Engineer: A tyrosine on a strand, with helices and loops around it, marks our site on galactosyldiacylglycerol synthase from Verrucomicrobiota.

The target sequence is: MKTIPVLSAGFGEGHNAAARAVVEAFNRLHYGEYQAEFQDLFLNAYGEKKFRGQRELYINTANRWPLLWGVAYHALDRLPVVQAALPFLGPVARQYKDVAYTNVPPLVVSTYPLYSHFHRRLWRHNDVRRPRIITVVTDSISVNRAWHSAFSDWYIAPNQATADIMIRQGVPAAQVRALGFPVSSRLRHAVAKSQGGRPKVLVMLNPGRSDAVALAKAIATLDVELTVTVGKDANFLQEVVRAVDGRARVIGWTDRLPELILESDLVLTKAGGATTHECVAAGVPLIFTQVIPGQEAGNARLVVEGGAGAYGLTPESARKAVKFALKDNGTVWKAWRAAMTALGDPLGADRVAELMIREIQLLGERRSAIR

The starting design, a 77-residue minibinder with two helices, is: NDDLDAAISALKEAKKEVAAFYAEHGKSLKKHAKEFGTEDDPGMKKLQKDSEDEEKVKQKILDDFIKELEDEKKKLS

A model of the two together, with the target as the first chain:
Amino acid sequence: MKTIPVLSAGFGEGHNAAARAVVEAFNRLHYGEYQAEFQDLFLNAYGEKKFRGQRELYINTANRWPLLWGVAYHALDRLPVVQAALPFLGPVARQYKDVAYTNVPPLVVSTYPLYSHFHRRLWRHNDVRRPRIITVVTDSISVNRAWHSAFSDWYIAPNQATADIMIRQGVPAAQVRALGFPVSSRLRHAVAKSQGGRPKVLVMLNPGRSDAVALAKAIATLDVELTVTVGKDANFLQEVVRAVDGRARVIGWTDRLPELILESDLVLTKAGGATTHECVAAGVPLIFTQVIPGQEAGNARLVVEGGAGAYGLTPESARKAVKFALKDNGTVWKAWRAAMTALGDPLGADRVAELMIREIQLLGERRSAIR
Amino acid sequence: NDDLDAAISALKEAKKEVAAFYAEHGKSLKKHAKEFGTEDDPGMKKLQKDSEDEEKVKQKILDDFIKELEDEKKKLS
Repeated sequence: MKTIPVLSAGFGEGHNAAARAVVEAFNRLHYGEYQAEFQDLFLNAYGEKKFRGQRELYINTANRWPLLWGVAYHALDRLPVVQAALPFLGPVARQYKDVAYTNVPPLVVSTYPLYSHFHRRLWRHNDVRRPRIITVVTDSISVNRAWHSAFSDWYIAPNQATADIMIRQGVPAAQVRALGFPVSSRLRHAVAKSQGGRPKVLVMLNPGRSDAVALAKAIATLDVELTVTVGKDANFLQEVVRAVDGRARVIGWTDRLPELILESDLVLTKAGGATTHECVAAGVPLIFTQVIPGQEAGNARLVVEGGAGAYGLTPESARKAVKFALKDNGTVWKAWRAAMTALGDPLGADRVAELMIREIQLLGERRSAIR
Repeated sequence: NDDLDAAISALKEAKKEVAAFYAEHGKSLKKHAKEFGTEDDPGMKKLQKDSEDEEKVKQKILDDFIKELEDEKKKLS
């Protein structure tokens, strides 16, 4: 089985989640000789236990540089800084060389901006052996130019607004596709049967939050069909069950979260990357009940500034936000839902996988076309 | 040295872009608070404060990195 590398880096913002969704979709849809393989090249280079049996301080020193790169990446939008940083990323460059140059795949997929820069250093653009490269952009609204300053054969944007920004930044429109942010294929089944009746509200509680029980109680006072998830803590589960007093379905830990999201008209949750993008892809409006500083603010900003949700950061403000969304026969909720469909697509991972399959087919046809 | 000069200049520009990013976010949060009647909500006030503090941390990191590069440039000259 030949490998298509799908390359990512775990610096938040859902890079790894997008890559894993693309891998799942490709391996489900492709029945040929190729298998997609997820790799986090920063983890492989710096956080991997490859130094077993040897004592080496390299990991500790090098781990500072990925952190600096992460901060610089978010704050920097200029090509010279990216090029100045590349010499300090030698271990990542070696990982990239191993997957894209030593064993030449027909295609590389990247969910992180740096890898196209290593690709350019290894391959001349017109080299007939050069792997095709698809860059799946996971930024929305504010696109770092590092995503497209080196070159890719395709750029996948999470939505059309992001695609338009990239085109204004100079990317040829013919190379850009707004296919959606890749998420679990379990979200591809839009549930039209959730129409009518009382609004279905899902509240995902975080047990580390001191007012989590009060939040559940506050939403339970509303005329909604309430489901509450509480995770693995059995004591917390019993606390919530008592607090909602029969007015909500309370679920412990579940691996069926995609299905719960699809059943729901509205989701209240902390601004976690995976859950946020799952709701966006499902077209289900969000009220953010918690935003952890430094890592979750961007997720919340995407949705709220996109007109698809709100903040509800206390039990009372969360209750107010639900009422606001549902008032006037759900006029605001309908606007949020329409905005969600512009921000994401439940088939995003499948559409990226279909592009990958087409690229592989075209390469095979090109190699066969001499007559 | 020309690569260090370029990196220092880009980081100084990045500081301006960080400031602009957080200014726009602050405007967005104020607009949301007015629309939802949550100007006095403790959660919204905390979110606004956290955004301001996050900018300060990022600005300090950029300042420290610029200083490291400026010091390295001096050692090479």

Analyst: All structures here are models, and the effects on binding are estimated from them without any experimental test.

Engineer: What happens with E35I in the binder's first helix, plus M44L and K46L in the second?

Analyst: They bring a predicted loss, so the starting design remains the current lead. Binder M44 rests against target Y311, whereas the shorter leucine only grazes target L313. I35 keeps the contact with target F324, and position 46 has no stable partner either way. Losing the tyrosine contact may matter, but the replacements come together and the pose shifts.

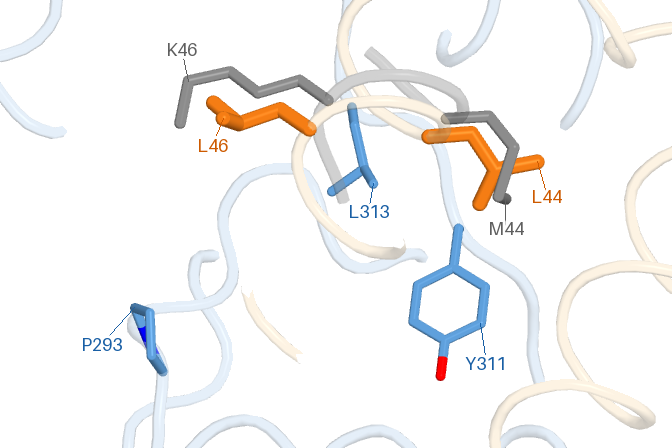
M44L and K46L, with old side chains gray, new ones orange, and target P293, Y311 and L313 blue. Dashes in these pictures mark polar contacts in a single prediction; the discussion ignores those that don't recur across predictions.

Engineer: What about G43Y, in the second helix?

Analyst: It comes out far behind in the prediction. The glycine lightly brushes target L313 and T314, and with tyrosine the binder cannot be placed reliably. There is probably too little room for a ring beside that loop.

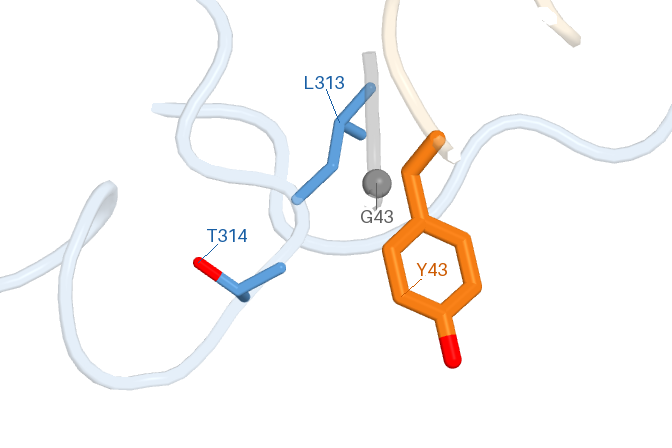
G43Y with target L313 and T314.

Engineer: And H32E, in the first helix?

Analyst: That is predicted to be very harmful. Binder H32 lies against target A310 and Y311 and hydrogen-bonds to the Y311 backbone. Glutamate leaves no dependable pose, perhaps because it loses the ring's fit and cannot donate a hydrogen bond.

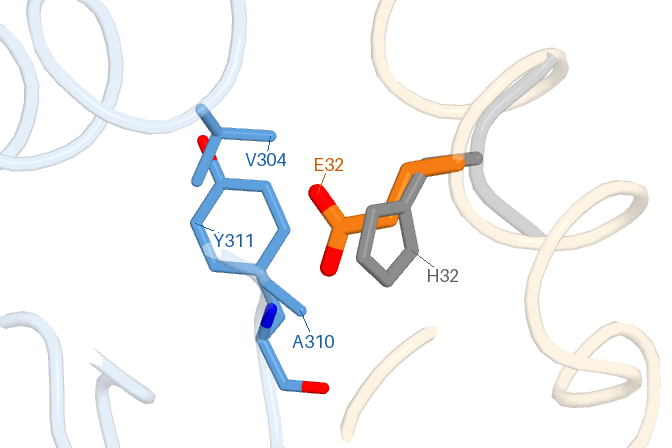
H32E overlaid on the earlier pose, with target V304, A310 and Y311.

Engineer: How does D41R fare, in the binder's connecting loop?

Analyst: The predicted loss is large. Aspartate hydrogen-bonds to target T314 and S317. With arginine the binder sits differently, and R41 forms a salt bridge to target E354, touches target I357 and bonds to the backbone of target L29. A long, positive side chain seems a poor substitute for a short hydrogen-bond acceptor at the original site.

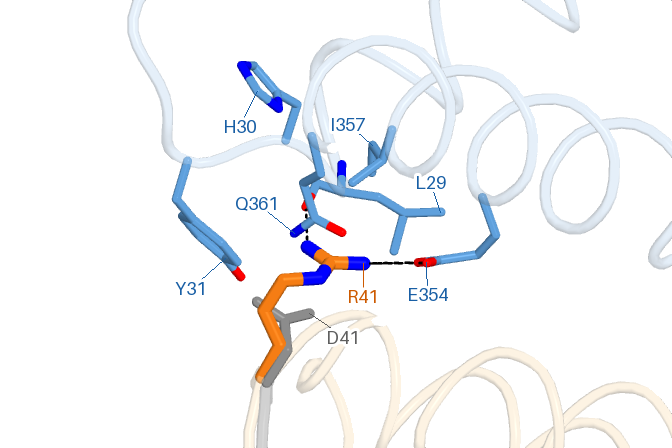
D41R with target L29, E354 and I357, the old binder overlaid on the new pose.

Engineer: What does H32L do?

Analyst: It also falls far behind in the prediction, leaving the current lead unchanged. No trustworthy pose emerges. Leucine offers hydrophobic bulk, but its side chain cannot make histidine's bond to target Y311. Taken with glutamate, this suggests that the strand needs both shape and suitable hydrogen bonding.

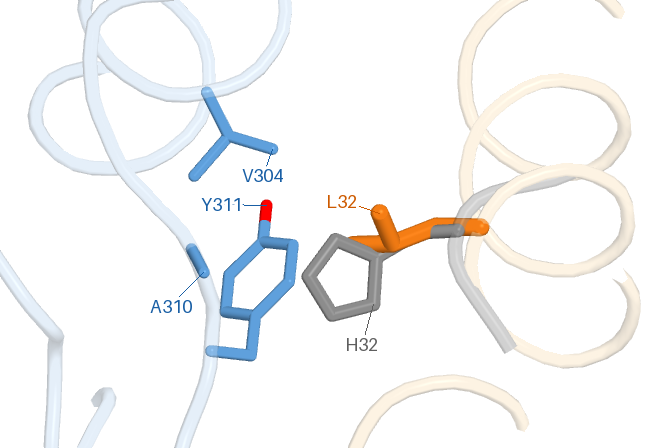
H32L overlaid on the earlier pose, with target V304, A310 and Y311.

Engineer: What about F21K and E24D in the first helix, with L69T in the second?

Analyst: This step is a predicted gain, and all three replacements enter the current lead. Binder F21 leans on target R301 and shares a backbone hydrogen bond with it, while K21 hardly reaches it. Position 24 goes from grazing that arginine to forming a salt bridge, though near the like charge of target E305. Position 69 has no lasting contact before or after. The salt bridge may help, but its effect is not isolated.

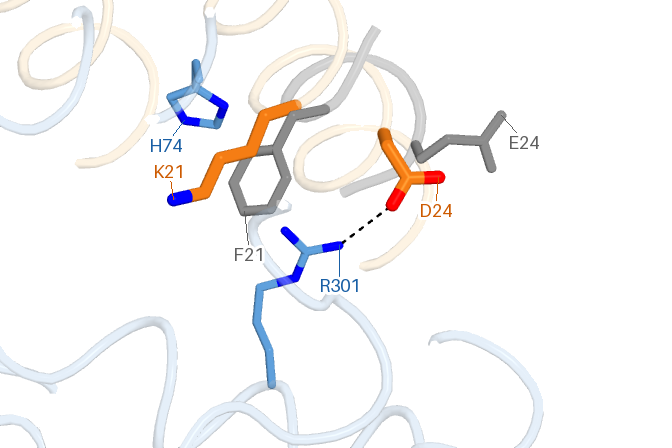
F21K and E24D with target H74 and R301.

Engineer: And T69A on that design?

Analyst: It is predicted to be harmless but no real help, so T69 stays. Neither residue holds a contact with the target in this pose, which may explain the tie. Binder F65 loses its contact with target L68 at no evident cost.

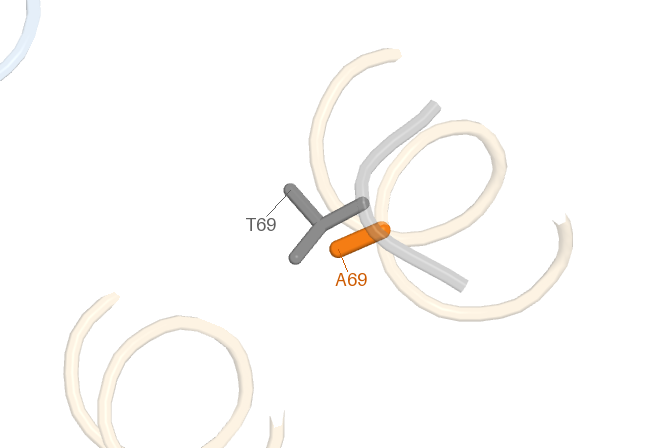
T69A, the old binder overlaid on the new pose, with no target residue near enough to draw.

Engineer: What comes of H25F, in the first helix?

Analyst: It comes out ahead in the prediction and joins the current lead. Histidine touches and hydrogen-bonds to target R301. Phenylalanine gives up the bond but spreads across target P293, A297 and R301, whose nonpolar parts plausibly suit a hydrophobic ring. The pose shifts, bringing binder K21 and Y22 onto target G294, while binder D24 loses its salt bridge and moves clear of target E305.

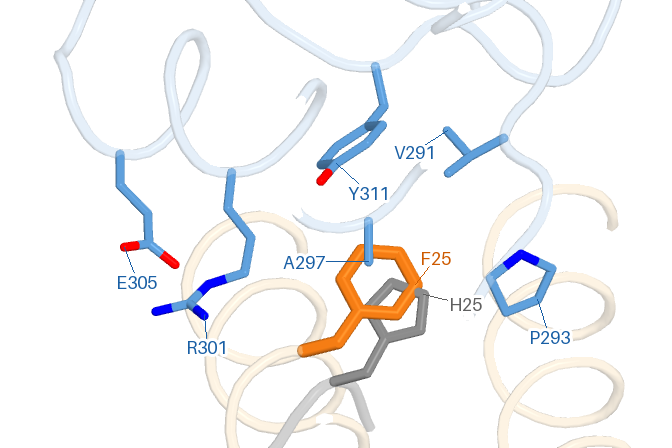
H25F with target P293, A297 and R301.

Engineer: How about D3Y, E13F and F25N, all in the first helix?

Analyst: Together they give a large predicted loss and are dropped. N25 touches target A297 and hydrogen-bonds to R301, but no longer covers P293. Y3 loses faint contacts around target H74, and F13 only skims target R78. Binder H32 and E54 also lose their bonds to the target backbone. This fits a preference for nonpolar packing at 25, although the other replacements may contribute.

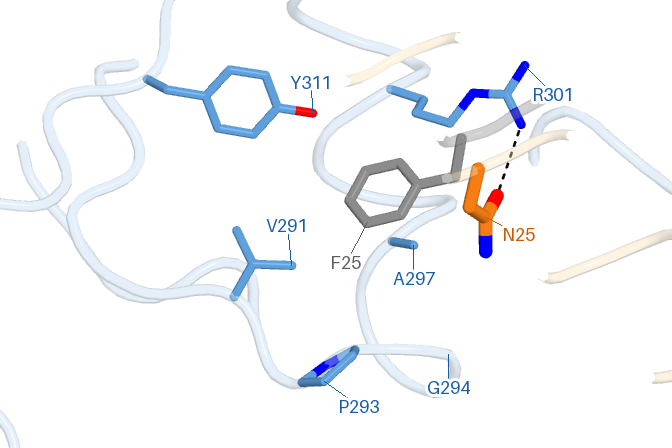
F25N with target P293, A297 and R301.

Engineer: And K58Q, in the second helix?

Analyst: The prediction is about level, so K58 stays. Lysine just reaches target L67 and G294, while glutamine settles against target R64. Binder E54 trades its bond to target G294 for a salt bridge with R64, and binder F25 slips off target P293. The gains and losses may cancel.

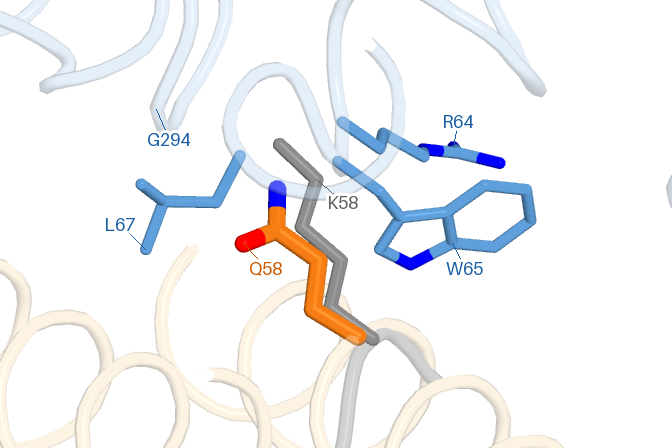
K58Q with target R64, L67 and G294.

Engineer: What do A7L, E17M and L29V do in the first helix?

Analyst: They are predicted to be harmful and are not kept. Binder E17 has a salt bridge with target R145, whereas the uncharged methionine lies against target D77. Shortening L29 to valine nearly removes its contact with target Y311, and position 7 moves from target H74 to F88 as the pose shifts. Any of these changes could account for the loss.

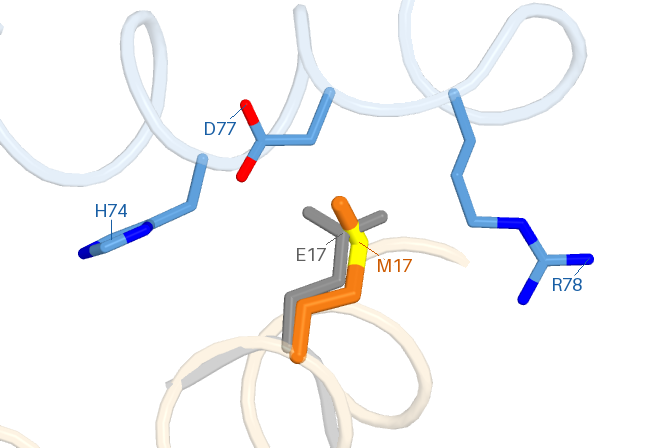
E17M with target H74, D77 and R78, the old binder overlaid on the new pose.

Engineer: What about F36L in the first helix, with D50N and F65M in the second?

Analyst: That step comes out behind in the prediction, and the current lead stands. L36 keeps target F324 but loses A310. Binder F65 nestles against target L68 and V81, while methionine merely brushes V71. Position 50 grazes target P293 either way. Removing the rings probably thins the hydrophobic packing, but the pose also shifts, and no single replacement can be blamed.

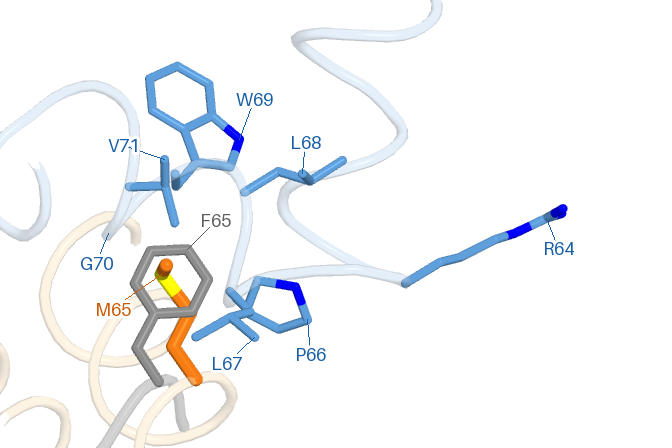
F65M with target L67, L68 and V71.

Engineer: And K21F in the first helix, with K58Q and T69L in the second?

Analyst: There is essentially no predicted change, so none is kept. Binder K21 touches target S142 and bonds to the G294 backbone. F21 keeps S142 and instead meets target A297, G298 and R301. Position 58 still skims target L67 and G294, and position 69, which in the current lead rests on target L79, stays there. The pose shifts and neighboring contacts are traded, apparently evenly.

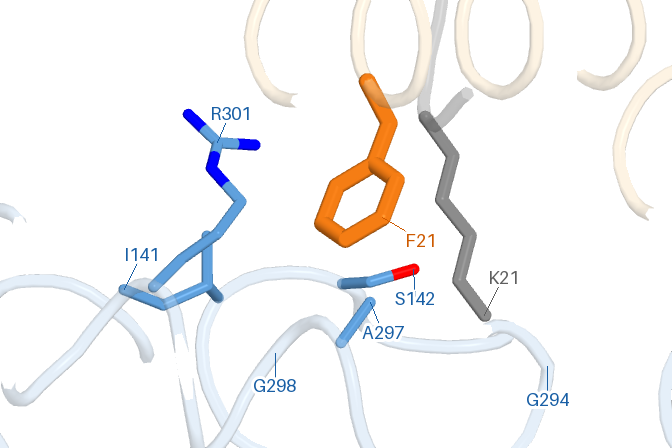
K21F with target S142, G294, A297 and R301.

Engineer: Which design is best overall?

Analyst: The one carrying F21K, E24D, H25F and L69T, which comes out far ahead of the start in the prediction and has a confidently modeled interface.

Its sequence is: NDDLDAAISALKEAKKEVAAKYADFGKSLKKHAKEFGTEDDPGMKKLQKDSEDEEKVKQKILDDFIKETEDEKKKLS

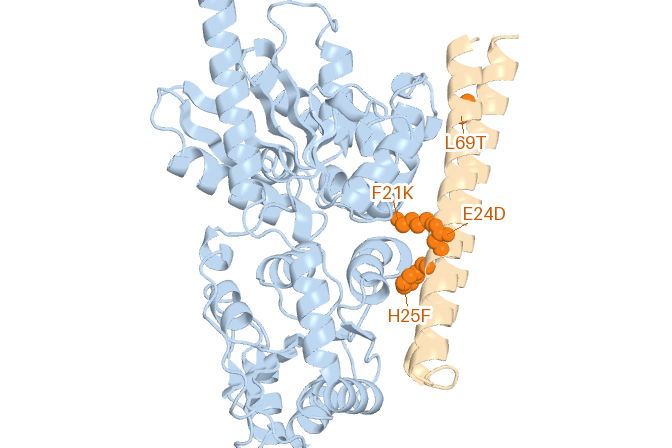
The final complex, with the target pale blue, the binder pale orange and side chains that differ from the start as orange spheres.

Engineer: So what does this target want from a binder?

Analyst: The predictions most clearly favor histidine at binder position 32, bonded to the backbone of target Y311, and a hydrophobic ring at 25, across target P293, A297 and R301. Around the binder's loop, they favor aspartate at 41 and glycine at 43.

With less certainty, because the replacements come in groups, they favor binder L29 and M44 against target Y311, aromatic residues at 36 and 65 for the hydrophobic patches, and an acid at 17 facing target R145. Binder positions 21, 58 and 69 appear more tolerant.

They argue against bulk at 43, arginine at 41, glutamate or leucine at 32, and trading the nonpolar packing at 25 for a hydrogen bond.